# Reading an antibody interface on a PepSY domain, one variant at a time

The target is a PepSY domain-containing protein from Weeksellaceae, possibly one domain of a longer chain. The binder is an antibody Fv, made of a VH and a VL chain. Every structure and every outcome here is computed, not measured, so any effect on binding is a prediction. Residues are numbered sequentially along each chain.

Target sequence: MITKEQALENVKKYLEERKRNYIRIAKVDEIKLKENTKVPYPFSKYYEKEKNMYNVYYDVERGYDEIPYFVYIDAETGEVLFTMTEHGYAEDWED

Starting design: VH: QVQLVQSGAEVRKPGASVKVSCKASGDFFELWTMSWVRQAPGQGLEWMGGIYLVKDEINYAQAFQGRVTITANESTSTAYMELSSLRSEDTAIYYCARDNVFYRSFDYWGAGTLVTVSS VL: DIQMTQSPSTLSASIGDRVTITCRASEGIYNNLAWYQQKPGKAPKLLIYKNKPLDSGAPSRFSGSGSGTDFTLTISSLQPDDFATYYCQQRDKDGSTFGGGTKLEIK

A model of the two together, with the target as the first chain:
């Protein structure tokens, strides 16, 4: 299982590679393990497979609001699985 | 579909404490703020406080600061509200409600738990 | 510490009427306002969030308007199912406050 520090670094790299700007990102002590949970993203190769995953949030600015997005990362491999947003999965917006 | 199932009715004497539970169905419980709202007989809705697990944030209404404790257990998808130093004026129905953090509104409500405080 | 003042406290109306209920915040809340319907013995039901979007379970005759501190819920043509108590609610990052409620009664 990767550390919470490694999970945060992997998420930061993932966001940077996709040019996803943020106001704020979760601190290491805010990162929590979610065990044995089915991946809900229909276009993931892991769809409906159970995984241990970390949740790393980041806040974005939307008009006058600050809105959280939630990155879920495989706790065993360090691979980002999906990003949950108010408008569905952020991965659906990428080329 | 999200369902919020609350614990059963409680009777307490003044000065005691009460703890009400609210179990949420489904996955990703931690993404939601769980709020507690009470309604005394014939009265309006009163927000008591809420817990936002992802950010470890707990907020209490000023009127309940010092008497209310809100907690949650992620593994059981259950939120708790404990109200101490009970008075007869605390007789009310206590609701839990799921706060949709994206839309800042309570989209799912429990059926309520009647707490009666009588001498 | 935001106060929500809702008016009127009681409103009598007939089926088919256009009904308006107002809500005023003690300070600016942008569009962070929700409207709820509550029938006796039931939990409140969300009607409108973020001032204007209609919740998927709410009838299209409900609409929200206003901004900043002054908000209005409108029922375009009152139906029998609409006799209930209505609450506005502000919800910011730190907490929430409900209005005092408006009981809508059949005339």
């Amino acid at each position: 299982m990767i550390t919470k520090e490694q999970a945060l670094e992997n998420v930061k790299k993932y966001l940077e590679e996709r040019k996803r700007n943020y106001i704020r990102i979760a601190k290491v002590d805010e990162i929590k393990l979610k065990e044995n949970t089915k991946v809900p993203y229909p276009f993931s190769k892991y769809y409906e497979k159970e995984k241990n995953m970390y949740n790393v949030y980041y806040d974005v600015e939307r008009g006058y609001d600050e809105i959280p997005y939630f990155v879920y990362i495989d706790a065993e491999t360090g691979e980002v699985l999906f990003t949950m947003t108010e408008h569905g999965y952020a991965e659906d917006w990428e080329d | 579909q999200v369902q919020l199932v609350q614990s059963g009715a409680e009777v307490r004497k003044p000065g005691a404490s009460v703890k009400v539970s609210c179990k949420a169905s489904g996955d990703f419980f931690e993404l939601w703020t769980m709020s507690w709202v009470r309604q005394a007989p014939g009265q309006g809705l009163e927000w008591m406080g809420g817990i936002y697990l992802v950010k470890d944030e707990i907020n209490y209404a000023q009127a309940f600061q010092g008497r209310v404790t809100i907690t949650a257990n992620e593994s059981t998808s259950t939120a708790y509200m404990e109200l101490s130093s009970l008075r007869s004026e605390d007789t009310a129905i206590y609701y839990c409600a799921r706060d949709n953090v994206f839309y800042r509104s309570f989209d799912y409500w429990g059926a309520g738990t009647l707490v009666t405080v009588s001498s | 510490d935001i106060q929500m003042t809702q008016s009127p406290s009681t409103l009598s109306a007939s089926i088919g009427d256009r009904v308006t209920i107002t809500c005023r915040a003690s300070e600016g809340i942008y569009n962070n306002l929700a409207w709820y319907q509550q029938k006796p013995g039931k939990a409140p039901k969300l009607l409108i969030y973020k001032n204007k979007p209609l919740d998927s379970g709410a009838p299209s005759r409900f609409s929200g308007s206003g901004s900043g501190t002054d908000f209005t819920l409108t029922i375009s043509s009152l139906q029998p199912d609409d006799f209930a108590t209505y609450y506005c609610q502000q919800r910011d990052k730190d907490g929430s406050t409900f209005g005092g409620g408006t009981k809508l009664e059949i005339k």

In the predicted complex, VH makes most of the contacts. In CDR-H1, Phe28 lies among target Lys34, Thr37, Pro40, Tyr72 and Phe82, while Glu30 forms a salt bridge with target Lys34. In CDR-H2, Val54 meets target Tyr57 and Phe70, Lys55 pairs with target Asp59, and Asp56 pairs with target Lys32. CDR-H3 covers target Ile67, Pro68, Phe70, Thr85 and Glu86. VL sits at the edge, near target Tyr64 and Asp65.

Each variant is compared with the parent, the best-ranked design so far. A variant that ranks higher becomes the next parent; otherwise its mutations are dropped.

1. What happens with histidine in place of Phe102 in VH? This CDR-H3 phenylalanine touches target Ile67, Phe70, Thr85 and Glu86. The variant ranks lower, and the parent stays. His102 gains hydrogen bonds to the backbone of target Pro68 and Glu86 and to the Glu86 side chain, but it loses Phe70, as does the neighbouring VH Val101. Histidine is smaller and more polar than phenylalanine, which probably suits this greasy contact less well.

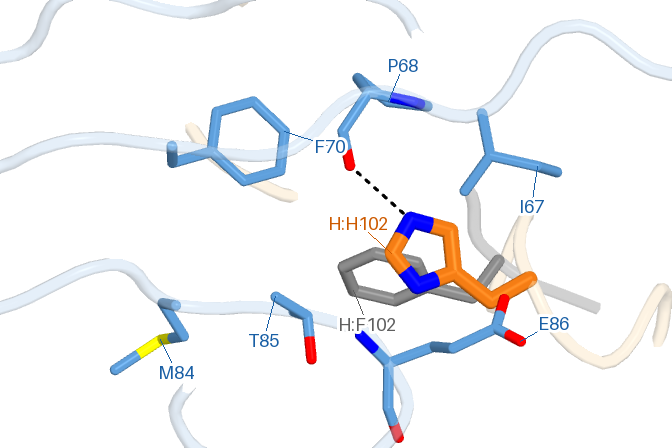
Close-up of histidine in place of VH Phe102, with the old side chain in gray, the new one in orange and target residues Ile67, Pro68, Phe70, Met84, Thr85 and Glu86 in blue. Throughout, dashed lines are the polar contacts of just the one model drawn; the discussion ignores those that don't recur across predictions.

2. Does asparagine in place of the same VH Phe102 do any better? The parent's phenylalanine still spans target Ile67, Phe70, Thr85 and Glu86. This variant is inferior by the score, and the parent is kept. Asn102 reaches only Ile67 and Glu86. Val101 no longer meets Phe70, and Tyr103 loses its hydrogen bond to the backbone of Glu86. A short polar side chain likely covers too little of this nonpolar surface.

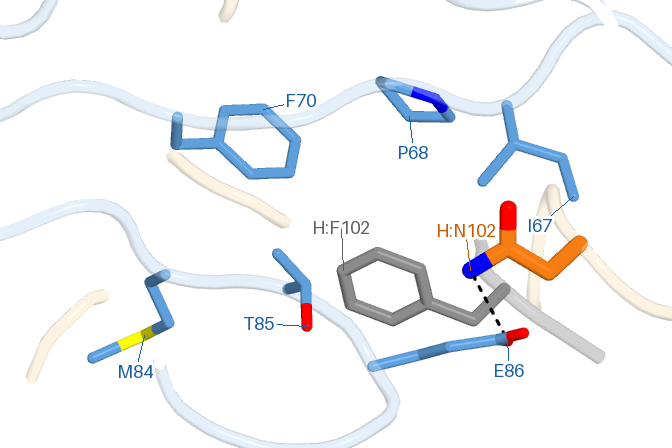
Close-up of asparagine in place of VH Phe102, with target residues Ile67, Pro68, Phe70, Met84, Thr85 and Glu86.

3. How much does the bulk of Val54 matter, if alanine takes its place in CDR-H2 of VH? The valine lies against target Tyr57 and Phe70. The mutation is expected to make little difference, and the parent stays. Ala54 keeps Phe70 but lets go of Tyr57. Nearby, VH Tyr52 picks up a contact with Phe70 while Val101 loses one. That exchange may be why the smaller side chain costs so little.

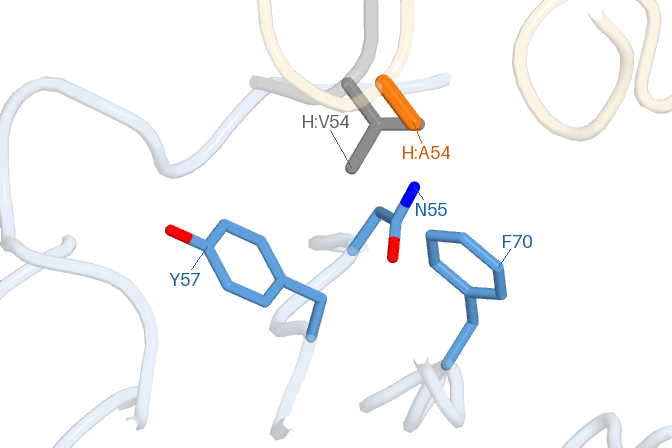
Close-up of alanine in place of VH Val54, with target residues Asn55, Tyr57 and Phe70.

4. Can methionine stand in for Leu53, next door in CDR-H2 of VH? The leucine's listed contact is a hydrogen bond from its own backbone to target Lys32. The variant ranks level with the parent, which is retained. Met53 makes the same backbone hydrogen bond. Since that bond doesn't use the side chain, swapping one nonpolar side chain for another would be expected to matter little.

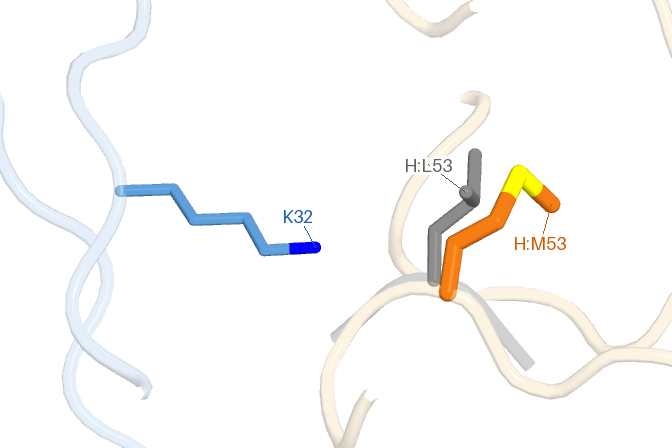
Close-up of methionine in place of VH Leu53, with target residue Lys32.

5. What if arginine replaces Phe28 in CDR-H1 of VH? The phenylalanine is surrounded by target Lys34, Thr37, Pro40, Tyr72 and Phe82. This mutation is expected to hurt badly: the variant ranks far below the parent, which stays. The model can't place the complex reliably, so no new contacts can be read from it. A likely factor is charge, since arginine brings a positive group to a largely nonpolar site that already contains Lys34.

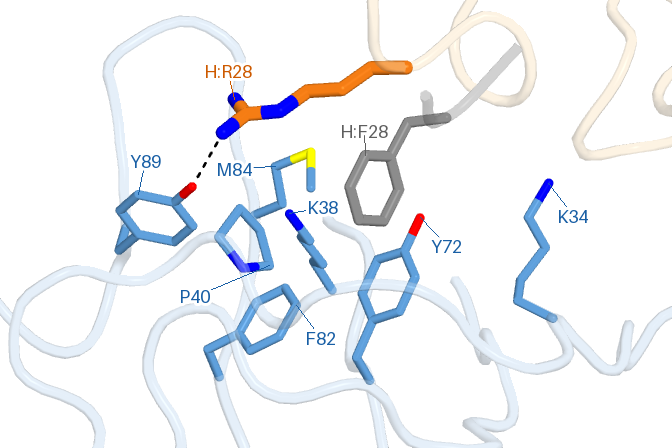
Close-up of arginine in place of VH Phe28, with target residues Lys34, Lys38, Pro40, Tyr72, Phe82, Met84 and Tyr89.

6. Is a greasy but non-aromatic side chain enough at VH position 102, with leucine in place of Phe102? The parent's ring touches target Ile67, Phe70, Thr85 and Glu86. The variant is expected to be a weaker binder, and the parent stays. Leu102 meets Ile67, Glu86 and His87 but not Phe70. Val101 loses Phe70 too, and Tyr103 loses its bond to the Glu86 backbone, while VL Asn31 gains a hydrogen bond to target Tyr64. Leucine is nonpolar but lacks the flat ring, which may be what this spot misses.

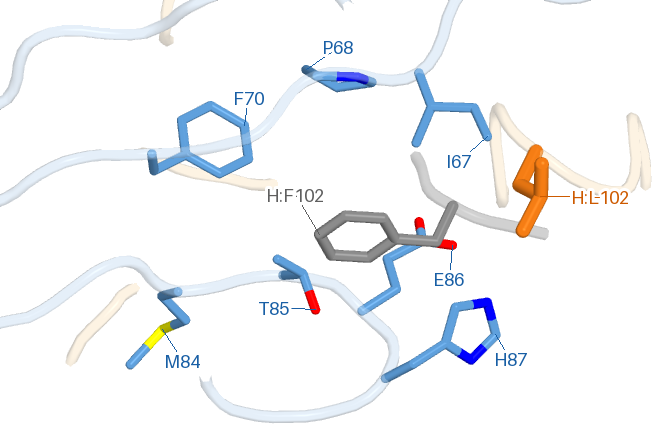
Close-up of leucine in place of VH Phe102, with target residues Ile67, Pro68, Phe70, Met84, Thr85, Glu86 and His87.

7. Could a second change in VH alter that picture, with methionine in place of Leu31 and leucine in place of Phe102 together? Leu31, in CDR-H1, touches target Phe70, Tyr72 and Met84; Phe102 has the contacts already described. The pair is expected to reduce affinity, and neither mutation is kept. Met31 holds Phe70 and Met84 but drops Tyr72, and Leu102 reaches only Ile67 and His87. The leucine alone also ranks lower, so the methionine evidently doesn't rescue it, though its own effect can't be separated.

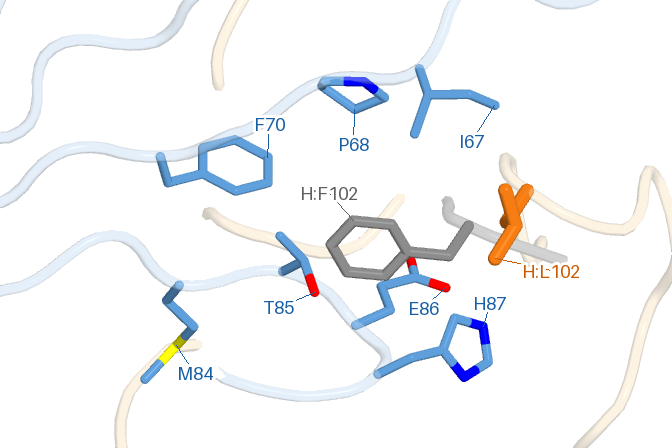
Close-up of leucine in place of VH Phe102, from the variant that also has methionine in place of VH Leu31, with target residues Ile67, Pro68, Phe70, Met84, Thr85, Glu86 and His87.

8. Can two lighter contacts in VH be trimmed at once, with serine in place of Asp27 and alanine in place of Tyr103? Asp27, in CDR-H1, only grazes target Thr37, while Tyr103, in CDR-H3, hydrogen-bonds to the backbone of target Glu86. By prediction the variant is a match for the parent, which stays. Neither Ser27 nor Ala103 keeps a lasting contact with the target. The two contacts may contribute little, although a gain from one mutation could be hiding a loss from the other.

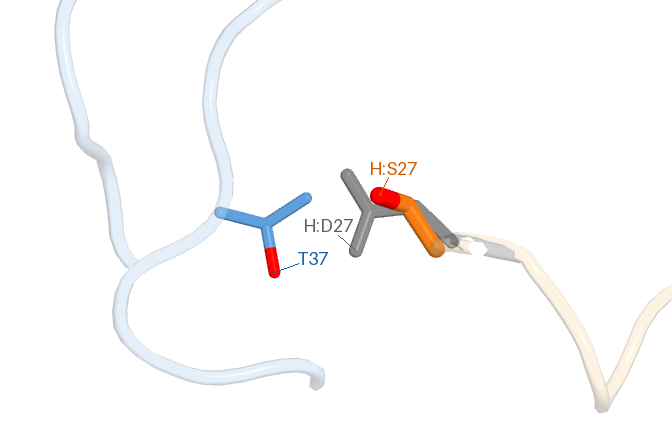
Close-up of serine in place of VH Asp27, from the variant that also has alanine in place of VH Tyr103, with target residue Thr37.

9. What do two larger side chains do in VH, with isoleucine in place of Val54 and tryptophan in place of Phe102? Val54 touches target Tyr57 and Phe70; Phe102 touches Ile67, Phe70, Thr85 and Glu86. This variant ranks higher and becomes the new parent, carrying both mutations. Ile54 meets Asn55 and Phe70. Trp102 covers Pro68, Phe70, Thr85 and Glu86, and its side chain hydrogen-bonds to the backbone of Pro68. The broader aromatic surface may help, but the mutations came together, so the credit can't be divided.

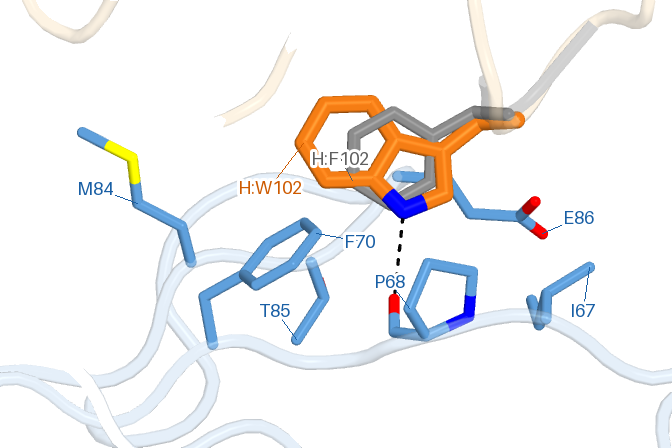
Close-up of tryptophan in place of VH Phe102, from the variant that also has isoleucine in place of VH Val54, with target residues Ile67, Pro68, Phe70, Met84, Thr85 and Glu86.

10. Does a hydroxyl group add anything at VH position 28, with tyrosine in place of Phe28? In the new parent, the phenylalanine touches target Lys34, Thr37, Pro40, Tyr72, Phe82 and Met84. The variant scores about evenly with the parent, which is kept. Tyr28 holds all those contacts and adds a hydrogen bond to the backbone of Lys38. Asp27 also gains contacts with Lys34 and Thr37, while Glu74 loses some contact with Lys32 and Tyr103 loses its bond to Glu86. Keeping the aromatic ring probably preserves most of what matters here.

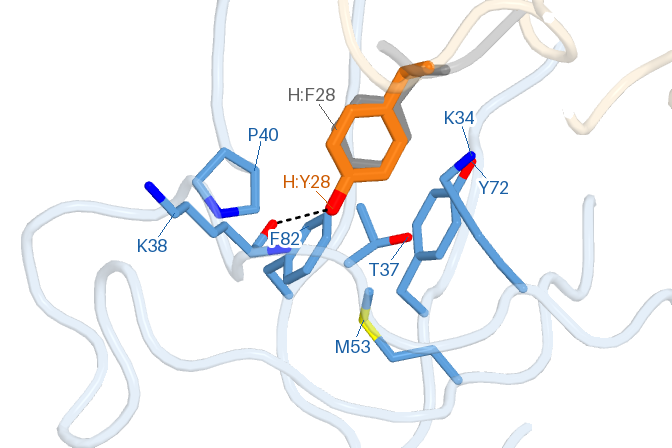
Close-up of tyrosine in place of VH Phe28, with target residues Lys34, Thr37, Lys38, Pro40, Met53, Tyr72 and Phe82.

11. Over on VL, would tryptophan in place of Tyr30 be any different? This CDR-L1 tyrosine rests against target Tyr64. The mutation is expected to be neutral, and the parent stays. Trp30 makes the same contact with Tyr64. One aromatic side chain replaces another, so the extra size seems to find nothing new to touch.

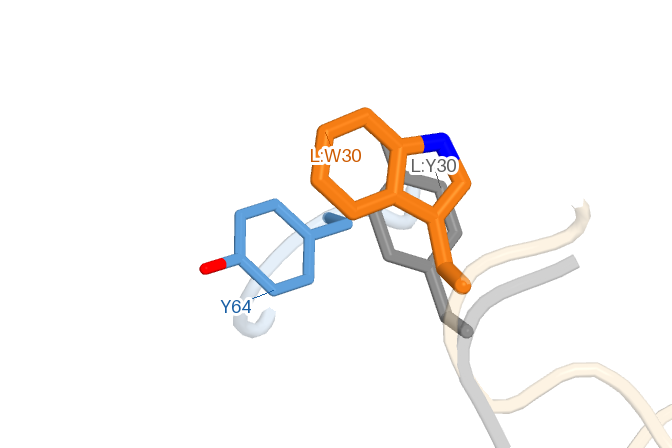
Close-up of tryptophan in place of VL Tyr30, with target residue Tyr64.

12. Is the VL salt bridge needed, or can proline take the place of Lys50? The lysine, in CDR-L2, pairs with target Asp65. Affinity is expected to hold roughly steady, and the parent remains. Pro50 has no lasting contact with the target. In VH, Trp102 gains contacts with Arg62 and Ile67, while Glu74 loses some contact with Lys32 and Tyr103 loses its bond to Glu86. The lost salt bridge may be worth little, or these shifts may offset it.

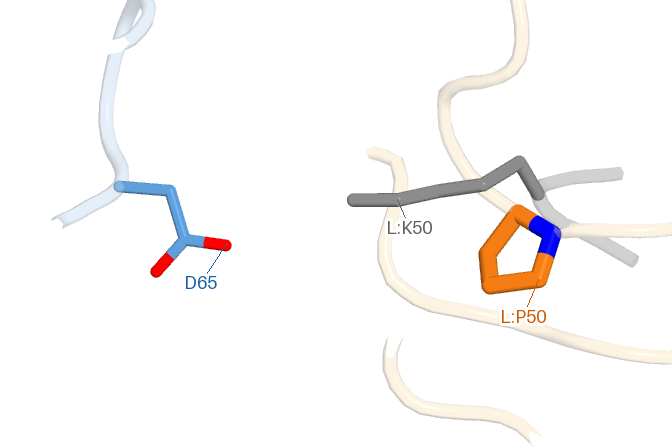
Close-up of proline in place of VL Lys50, with target residue Asp65.

13. Can the same acidic residue be reached from CDR-L1, with arginine in place of Asn32 in VL? The asparagine has only slight contact with target Asp65. The variant is superior by the score, so Arg32 is carried into the new parent. It forms a salt bridge with Asp65 and a hydrogen bond to the backbone of Tyr64. Lys50 gives up its own salt bridge with Asp65, while in VH Trp102 gains Ile67 and Arg104 gains a hydrogen bond to the backbone of Glu66. Opposite charges attract, which likely favors arginine here.

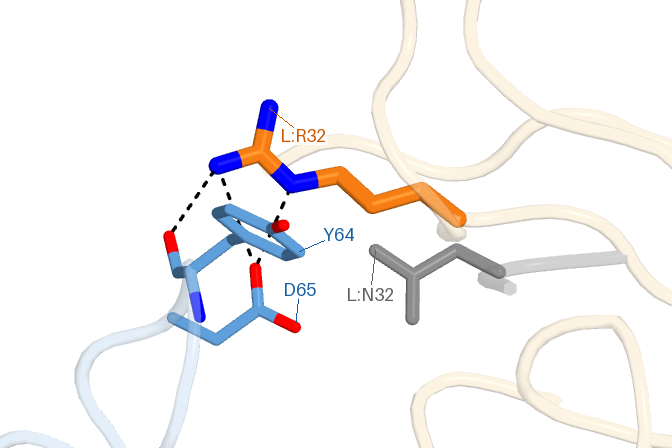
Close-up of arginine in place of VL Asn32, with target residues Tyr64 and Asp65.

14. What does a polar side chain do at VH position 31, with asparagine in place of Leu31? In this parent, the CDR-H1 leucine touches target Phe70 and Tyr72. The mutation is expected to enhance affinity, and the variant becomes the new parent. Asn31 hydrogen-bonds to Asn55 and Tyr72 and still touches Phe70, while Ile54 gains contact with Lys32. Asparagine can form hydrogen bonds that leucine's side chain can't, a probable reason for the gain.

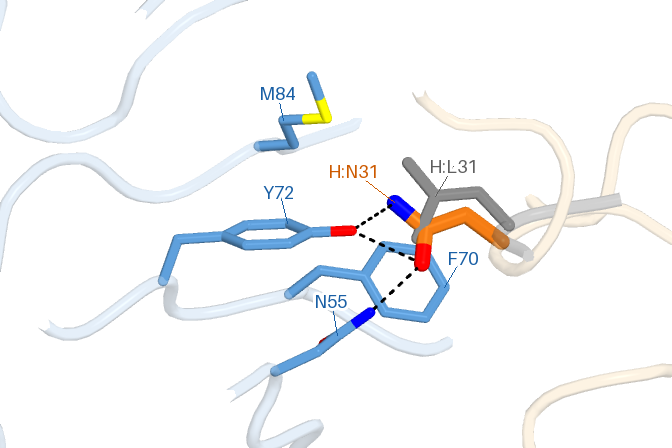
Close-up of asparagine in place of VH Leu31, with target residues Asn55, Phe70, Tyr72 and Met84.

15. Does it matter which positive side chain sits at VH position 55, with arginine in place of Lys55? The CDR-H2 lysine touches target Tyr57 and pairs with Asp59, though the like-charged Arg24 is close by. The variant is expected to bind about as well as the parent, which stays. Arg55 keeps Tyr57 but pairs with Glu30 instead of Asp59. It remains near Arg24, and Ile54 loses Lys32. Trading one acidic partner for another probably leaves the balance much as it was.

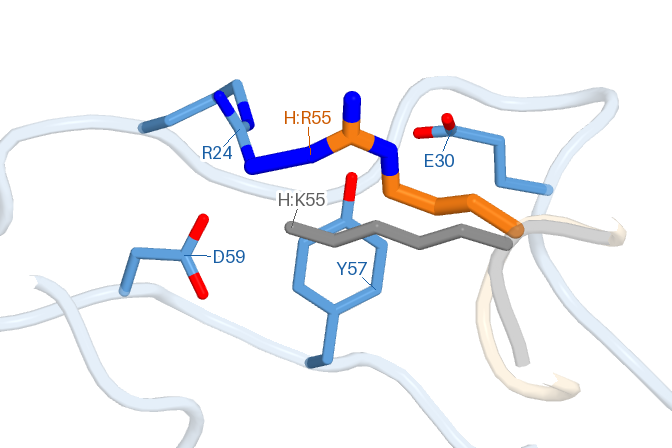
Close-up of arginine in place of VH Lys55, with target residues Arg24, Glu30, Tyr57 and Asp59.

16. Can a residue away from the target matter, with threonine in place of Met34 in VH? This CDR-H1 methionine has no lasting contact with the target. The variant and the parent are nearly tied, and the parent is kept. Thr34 doesn't touch the target either, so the contacts give no reason to expect a change.

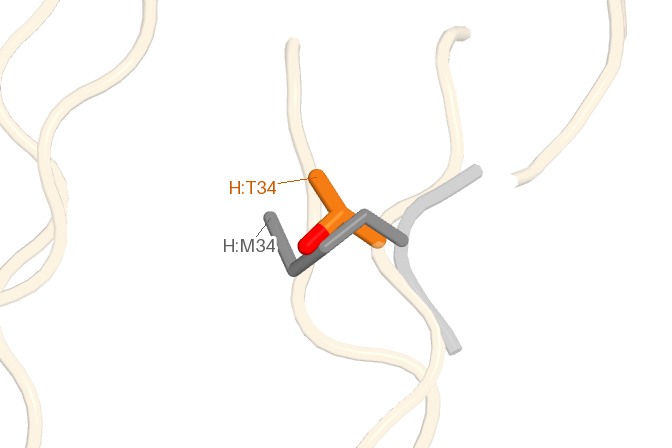
Close-up of threonine in place of VH Met34, where no target residue is close enough to be drawn.

The best design overall is therefore the parent from the asparagine variant. It carries Asn31, Ile54 and Trp102 in VH and Arg32 in VL. It ranks far higher than the starting design, and its predicted interface is confident.

Final design: VH: QVQLVQSGAEVRKPGASVKVSCKASGDFFENWTMSWVRQAPGQGLEWMGGIYLIKDEINYAQAFQGRVTITANESTSTAYMELSSLRSEDTAIYYCARDNVWYRSFDYWGAGTLVTVSS VL: DIQMTQSPSTLSASIGDRVTITCRASEGIYNRLAWYQQKPGKAPKLLIYKNKPLDSGAPSRFSGSGSGTDFTLTISSLQPDDFATYYCQQRDKDGSTFGGGTKLEIK

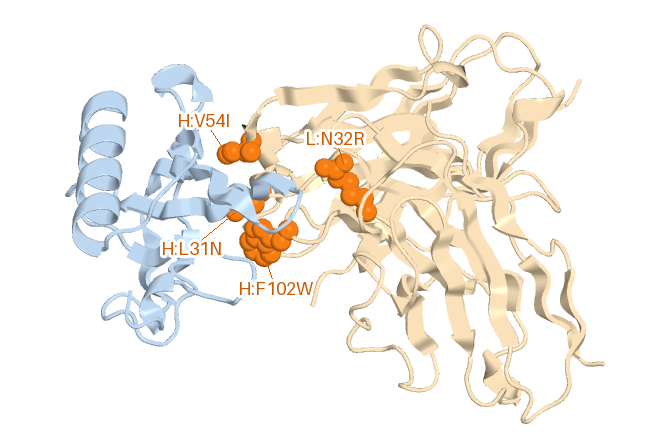
The whole final complex, with the target in pale blue, the binder in pale orange and the side chains that differ from the start as orange spheres.

What does this target want from a binder? The predictions favor an aromatic, uncharged side chain at VH 28, where phenylalanine and tyrosine rank alike and arginine ranks far lower. At VH 102 they favor a large aromatic: histidine, asparagine and leucine all rank below phenylalanine, while tryptophan ranks higher, though only alongside Ile54. VH 54 suits a nonpolar side chain, and even alanine is tolerated. At VH 31, asparagine is preferred to leucine because, it seems, it can hydrogen-bond while still touching Phe70.

Charge should complement the target. Arginine at VL 32 is favored opposite Asp65, whereas the lysine at VL 50 looks dispensable. Either lysine or arginine serves at VH 55, near Asp59 and Glu30. VH Glu30, Asp56 and Glu74 pair with target Lys34 and Lys32; they were never varied, so keeping them is a sensible default, not a tested lesson. What to avoid, on these predictions, is positive charge at VH 28 and small, polar or non-aromatic side chains at VH 102.